Fitting a minibinder to the UPF0225 protein EBB59_09600

How do you cover a patch of greasy side chains when it is bordered by charges and exposed backbone? That is the problem posed by this site on EBB59_09600, a UPF0225 protein from Gammaproteobacteria. Burying nonpolar surface generally helps two proteins associate, but polar groups that lose their water along the way need new partners.

The target sequence, which may be one domain of the protein: MKAETCPCDRARAYADCCGRLHAGAPAADAEALMRSRYSAYVLGAEDYLRASWHPSTRPQGPLLEALTRLKWLRLKVLAHRRCDDDHAEVEFVARYLDNGRHRQLRENSRFRREAGRWYYVDGDIG

The starting minibinder, 71 residues long: MTDKELFVKKAKKFAKKVYGKASKKQLEKLKKAFEKLYEEAKKKGGVDIFINNPMLLFILSQDEVEEILKQ

Predicted structure:
Amino acid sequence: MKAETCPCDRARAYADCCGRLHAGAPAADAEALMRSRYSAYVLGAEDYLRASWHPSTRPQGPLLEALTRLKWLRLKVLAHRRCDDDHAEVEFVARYLDNGRHRQLRENSRFRREAGRWYYVDGDIG
Amino acid sequence: MTDKELFVKKAKKFAKKVYGKASKKQLEKLKKAFEKLYEEAKKKGGVDIFINNPMLLFILSQDEVEEILKQ
Repeated sequence: MKAETCPCDRARAYADCCGRLHAGAPAADAEALMRSRYSAYVLGAEDYLRASWHPSTRPQGPLLEALTRLKWLRLKVLAHRRCDDDHAEVEFVARYLDNGRHRQLRENSRFRREAGRWYYVDGDIG
Repeated sequence: MTDKELFVKKAKKFAKKVYGKASKKQLEKLKKAFEKLYEEAKKKGGVDIFINNPMLLFILSQDEVEEILKQ
């Protein structure tokens, strides 16, 4: 029997990976949160994206409507740097199709932990 | 500095970081393209989605910026 794979990692079942976080479990670290947010983009889980965004930077408008034409293909985490107990950075590359064209983006994302939970703050595309 | 001017300044800095150096003519075209993007986002009440979501800014501007930089 083949378990449904996680969007963030082909080697893991969704239920044992990002699915736990989408169901409410706190991320163990910033990388886990970043992976769960990537999976949320893939699966269209806008409420999760908004809830995992740090309030100081959380956007007000719709997050996913403009991206419905994309097909996400692959995530690769390049680096995970813990700056201190409550601040971390995760650098990744994501590949996607946009109108049949292969594209990729690379981001160094910044995360902050508050009250035991990690939040996405912002990032630099590079 | 107005919100529009700040947005365009950030978007141009972003484009330079991602795509490298541009000519004076290309920079003027980029300015106009990002001003248009700002006005579209403002109509939808969501300019902060571009300021605080660099992934979205990159994806939505990519085709036009690359076309300008080919010129």

In the starting design, the binder's helix 4 lies across the target's Tyr41, Leu67, Trp72, Tyr96 and Leu105. Helix 3 follows the target loop around Pro59, and helix 1 meets the target's Asp124 and Ile125. All the structures and binding changes here are computed rather than measured. Each variant is built on the running best and compared with it.

1. How does I49V/F50Y fare against the target, compared with the starting design? It is predicted to fare better, and both mutations carry forward. In helix 3, the smaller Val49 keeps isoleucine's contacts with the target's Pro59 and Gly61 and adds Leu63. Tyr50 grazes the target's Ala66, where phenylalanine had no steady partner. New hydrogen bonds also link the binder's Asp48 to the target's Gly61 backbone, and the binder's Asn53 to the target's Tyr41. The helix may settle more closely against the loop, though neither mutation can take the credit alone.

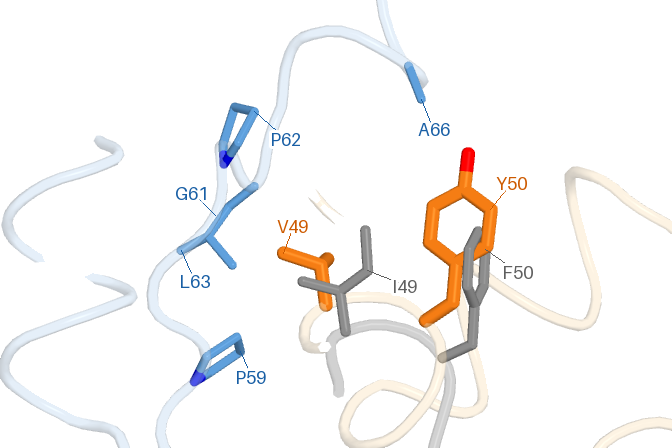
I49V/F50Y, with old side chains in gray, new ones in orange, and target residues including Pro59, Gly61, Leu63 and Ala66 in blue. In every panel, a dashed line is a polar contact in that particular model; the text goes by what most predictions agree on, which may be fewer bonds.

2. Gain, loss or no change from D48S? A predicted loss, so Asp48 stays. This helix 3 aspartate rests against the target's Pro59 and Gln60 and hydrogen bonds to the backbone of Gln60 and Gly61. Serine retains only the bond to Gln60, suggesting that a small hydroxyl side chain cannot engage the loop as fully.

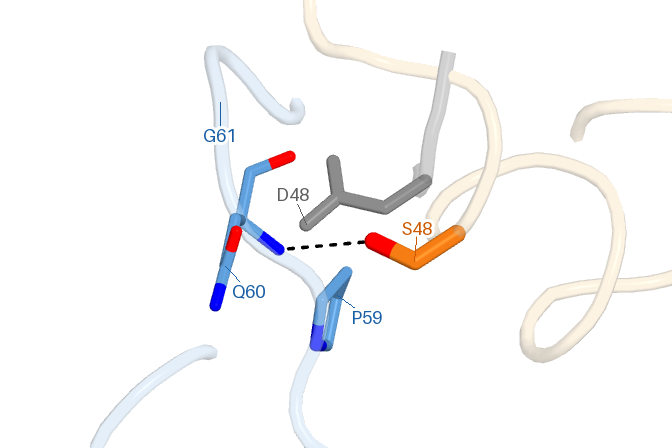
D48S beside the target's Pro59, Gln60 and Gly61.

3. Is I59F deleterious to binding? Yes, severely so in the prediction, and it is dropped. Ile59, on helix 4, nestles among the target's Leu67, Leu70, Trp72, Tyr96 and Leu105. With phenylalanine, the binder cannot be placed reliably, so there are no new contacts to read. A plausible explanation is that the rigid ring, although hydrophobic, is too bulky for this pocket.

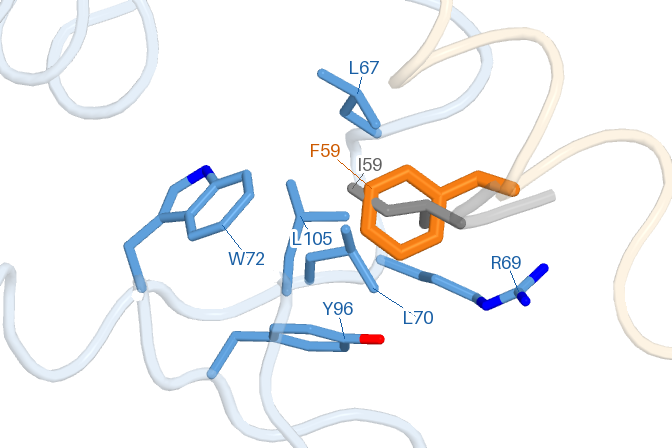
I59F among the target's Leu67, Leu70, Trp72, Tyr96 and Leu105.

4. How does N52S/Q62D compare with the running best? It is predicted to fare far worse, and neither mutation is kept. Asn52 in helix 3 hydrogen bonds to the backbone of the target's Thr57, while Gln62 in helix 4 bonds to the target's Tyr96 and leans on its Arg103. Both replacements are shorter and might fall short of those partners, but the variant yields no trustworthy complex, and the two effects cannot be separated.

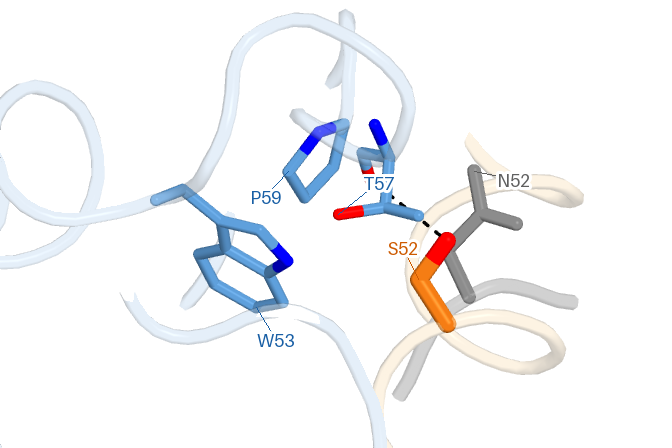
N52S near the target's Trp53, Thr57 and Pro59.

5. Does N52K bring a gain, a loss or no change? A computed gain, and Lys52 joins the running best. It gives up asparagine's hydrogen bond to the target's Thr57 and lies against Pro59 instead, perhaps because lysine's long hydrocarbon stem suits the proline ring. Elsewhere, the binder's Lys44 meets the target's Glu65, while its Asp48 and Val49 let go of the target's Gly61.

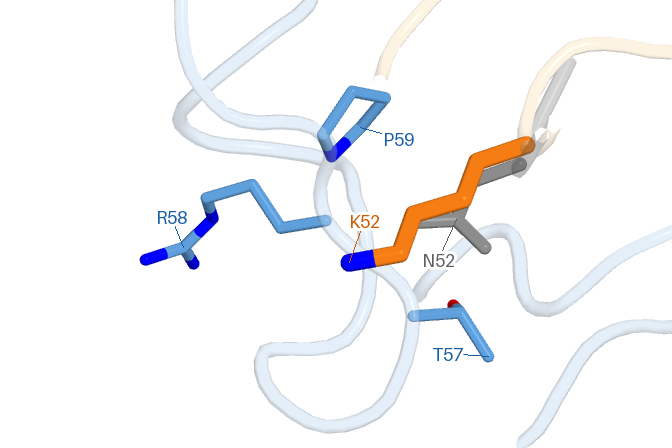
N52K alongside the target's Thr57, Arg58 and Pro59.

6. Is K52H harmful to binding? Yes, it is predicted to be, so lysine remains. Histidine touches the target's Thr57 in place of Pro59. The binder regains its contacts with the target's Gly61 and loses the one with Glu65, largely reversing the previous shift. This supports the idea that reaching the proline is what makes position 52 useful.

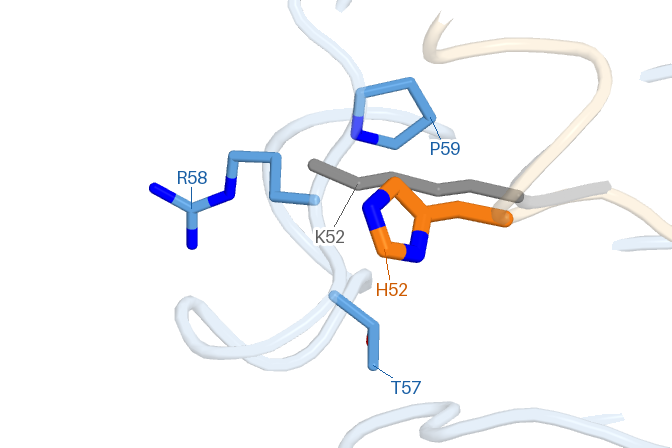
K52H with the target's Thr57, Arg58 and Pro59.

7. How does V18H fare against the target? Its modelled binding is worse, and Val18 is retained. The helix 1 valine makes a simple nonpolar contact with the target's Ile125. Histidine still touches that residue, hydrogen bonds to its backbone and reaches Gly126, while the binder's Lys44 leaves the target's Glu65. The new bond may not repay the cost of stripping water from a polar ring.

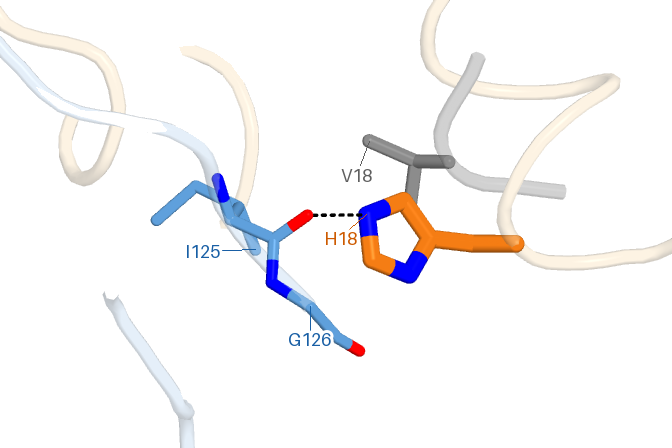
V18H next to the target's Ile125 and Gly126.

8. Gain, loss or no change from K17G/F58R? A large predicted loss, and the pair is discarded. Glycine removes the salt bridge from Lys17 to the target's Asp124 and may loosen helix 1. On helix 4, Phe58 covers the target's Leu105 and Ile125. Arginine stays against Ile125 but leaves Leu105, bonding instead to the backbone of the target's Gln104 and Gly126. Putting a charge on this greasy patch is probably costly, although either mutation could drive the result.

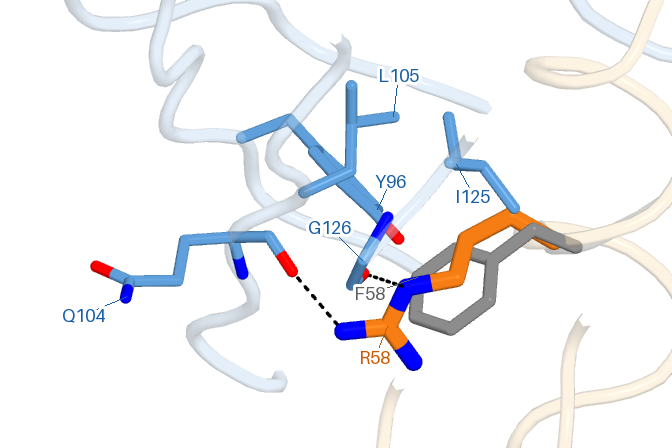
F58R amid the target's Tyr96, Gln104, Leu105, Ile125 and Gly126.

9. Is G46L deleterious to binding? No, it is predicted to be advantageous, and it carries forward. Gly46 has no steady contact, whereas leucine reaches from helix 3 to the target's Pro62 and Glu65. Among other shifts, the binder's Lys44 leaves that glutamate and its Val49 returns to the target's Gly61. Leucine probably helps by covering more surface, and it also favors a helix more than glycine does.

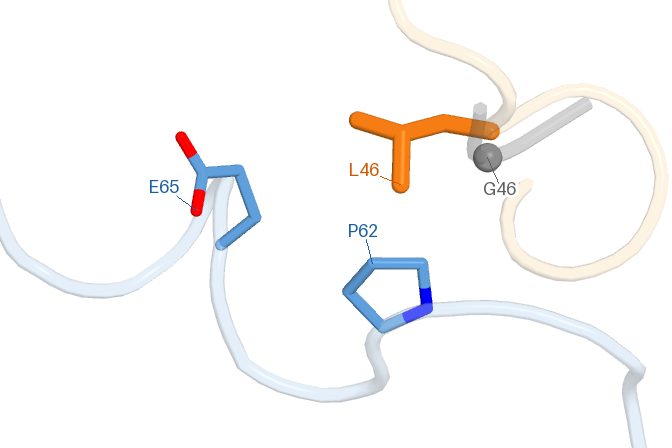
G46L beside the target's Pro62 and Glu65.

10. How does V49L measure up to the running best? It fares worse in the prediction, so Val49 stays. Leucine keeps contact with the target's Pro59 and Leu63 but loses Gly61. Nearby, the binder's Asp48 slips off the target's Pro59, and the binder's Asn53 loses its hydrogen bond to the target's Tyr41. The longer side chain may prop helix 3 away from the loop, which would also fit the result for I49V/F50Y.

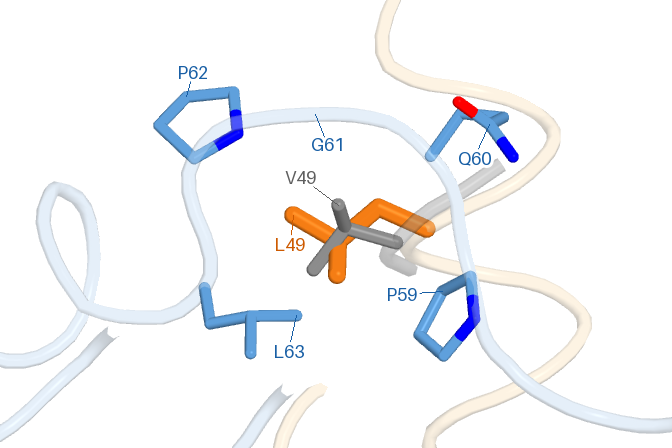
V49L along the target's residues from Pro59 to Leu63.

11. Is F14I a gain, a loss or no change? A predicted gain, and Ile14 enters the running best. Both side chains sit against the target's Ile125 from helix 1. Around them, the binder's Lys17 trades its salt bridge with the target's Asp124 for contact with Gly126. The binder's Tyr50 settles onto the target's Ala66, and its Val18 parts from the target's Ile125. These mixed changes do not clearly explain the improvement.

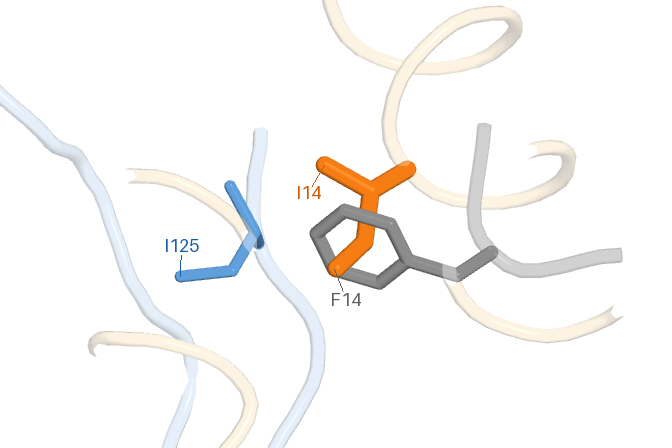
F14I next to the target's Ile125.

12. Does D48R/D63E harm binding? Yes, the predicted harm is large, and both aspartates stay. Asp48 hydrogen bonds to the backbone of the target's Gln60. Asp63, on helix 4, forms salt bridges with the target's Arg101 and Arg103, close to its like-charged Asp98. No dependable bound arrangement emerges for the variant. Reversing the charge at 48 is the more drastic chemistry, but lengthening the acid at 63 could matter too.

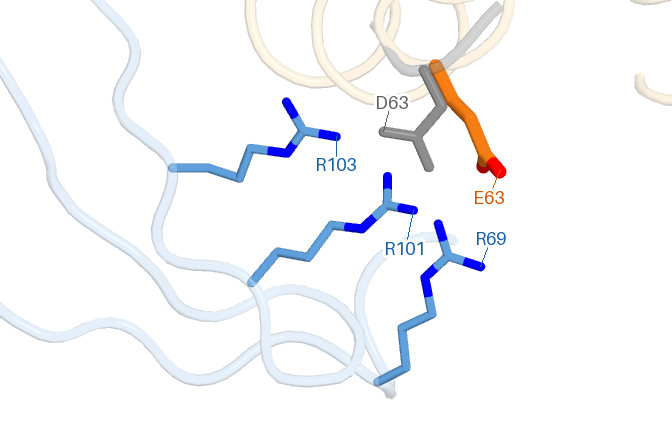
D63E near the target's Arg69, Arg101 and Arg103, with the variant laid onto the earlier design's pose.

13. How does D48T fare against the target? It is expected to bind less well and is set aside. Threonine only brushes the target's Pro59 and loses aspartate's hold on Gln60. The binder's Val49 picks up the target's Leu63, while its Pro54 loses the target's Gly123. Taken with serine, this suggests that a carboxylate suits the loop's backbone better than a short alcohol does.

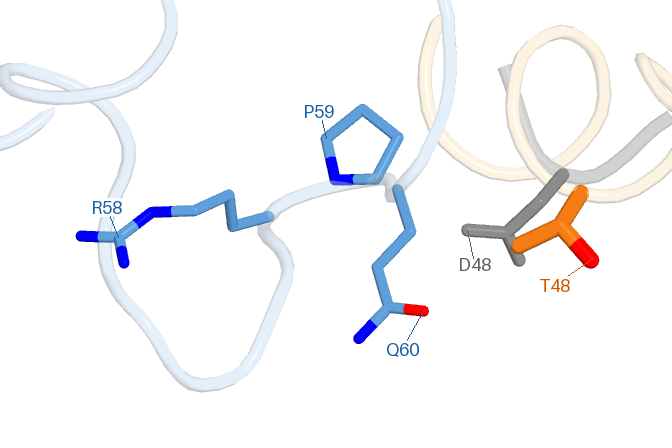
D48T beside the target's Arg58, Pro59 and Gln60.

14. Gain, loss or no change from K13R? Essentially no change is predicted, so the running best keeps Lys13. This helix 1 lysine only skims the target's Asp124, and arginine finds no lasting partner. Exchanging one positive charge for another at the rim of the interface appears to matter little.

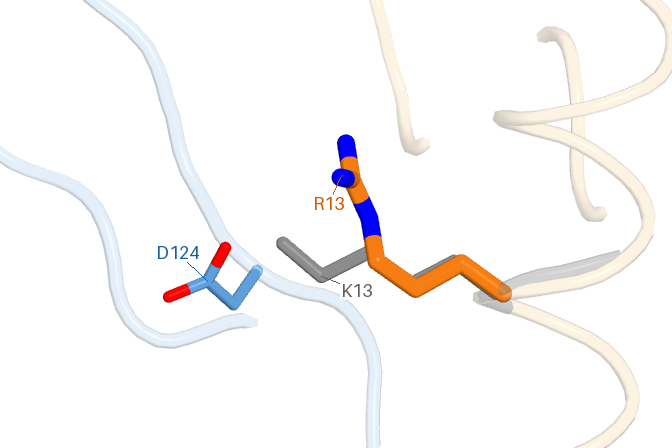
K13R with the target's Asp124.

15. Is P54N deleterious to binding? Yes, strongly so by the computation, and proline is kept. Pro54 begins helix 4 and fits against the target's Gly123 and Ile125. Asparagine keeps the Ile125 contact and hydrogen bonds to the Gly123 backbone, but more distant contacts rearrange: the binder's Lys17 and Tyr50 lose the target's Gly126 and Ala66, respectively. Proline's rigid ring may position the helix in a way that an added hydrogen bond cannot replace.

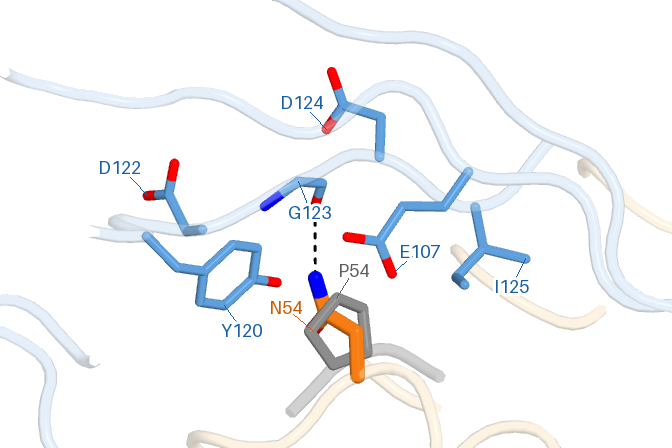
P54N among target residues including Glu107, Tyr120, Gly123 and Ile125.

16. How does L46M compare with the running best? It is predicted to fare about equally, and Leu46 stays. Methionine holds on to the target's Pro62 but not Glu65, while the binder's Glu66 gains a salt bridge to the target's Arg101. Either sizeable nonpolar side chain seems able to cover the proline.

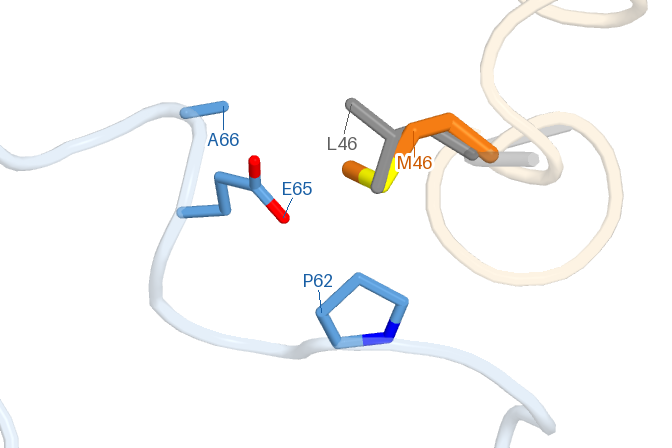
L46M near the target's Pro62, Glu65 and Ala66.

17. Does L46V/M55V give a gain, a loss or no change? A predicted loss, so neither mutation is adopted. Val46 keeps the target's Pro62 and loses Glu65. On helix 4, Met55 spans the target's Tyr41, Trp72 and Leu105, whereas valine reaches only Leu105. Since L46M gives up the same glutamate contact without evident cost, the lost aromatic contacts are the likelier cause, though M55V is not tested alone.

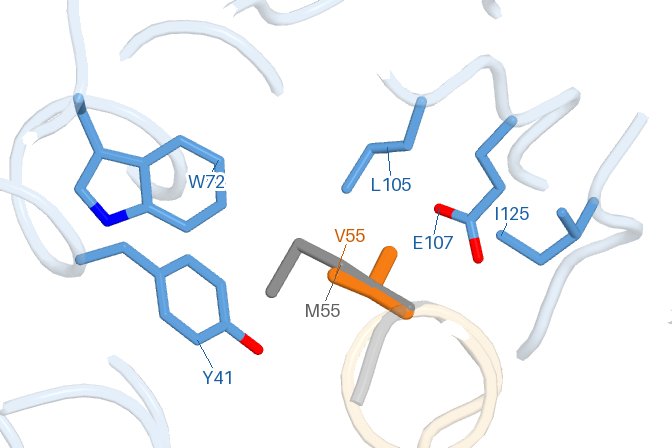
M55V among target residues including Tyr41, Trp72 and Leu105.

The best design overall is the one from variant 11, which carries F14I/G46L/I49V/F50Y/N52K. It is predicted to bind far better than the start, and its interface is modelled with confidence.

Its sequence: MTDKELFVKKAKKIAKKVYGKASKKQLEKLKKAFEKLYEEAKKKGLVDVYIKNPMLLFILSQDEVEEILKQ

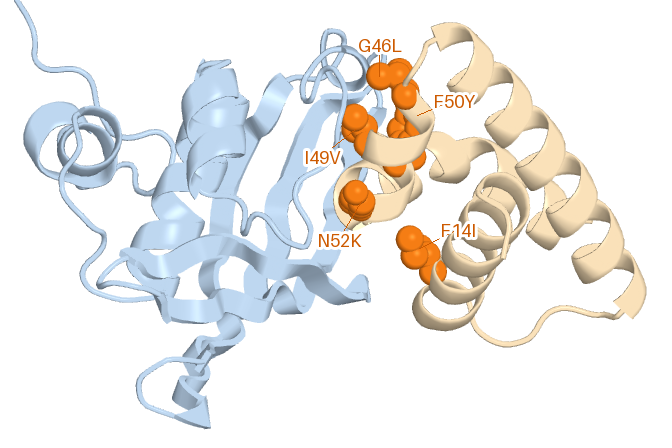
The whole final complex, with the target in pale blue, the binder in pale orange and the side chains that differ from the start as orange spheres.

So what does this target want from a binder? The predictions favor a closely fitted nonpolar core on helix 4. Pro54 and Phe58 meet the target's Ile125, Met55 reaches its Tyr41 and Trp72, and Ile59 sits among its Leu70, Tyr96 and Leu105. At the edge, the binder's Gln62 hydrogen bonds to the target's Tyr96, and its Asp63 and Glu66 pair with target arginines, though no variant isolates these polar contributions.

Along helix 3, the predictions favor leucine or methionine at 46, aspartate at 48 for the loop backbone, a compact valine at 49 (introduced together with Tyr50), and lysine at 52 to lie against the target's Pro59. On helix 1 they favor branched nonpolar side chains, isoleucine at 14 and valine at 18.

They argue against extra bulk at binder positions 49 and 59, short alcohols at 48, histidine at 18 or 52, asparagine at 54 and, less certainly, a charge at 58. In these models, a new hydrogen bond near the target's Ile125 is a poor trade for a nonpolar side chain that already fits.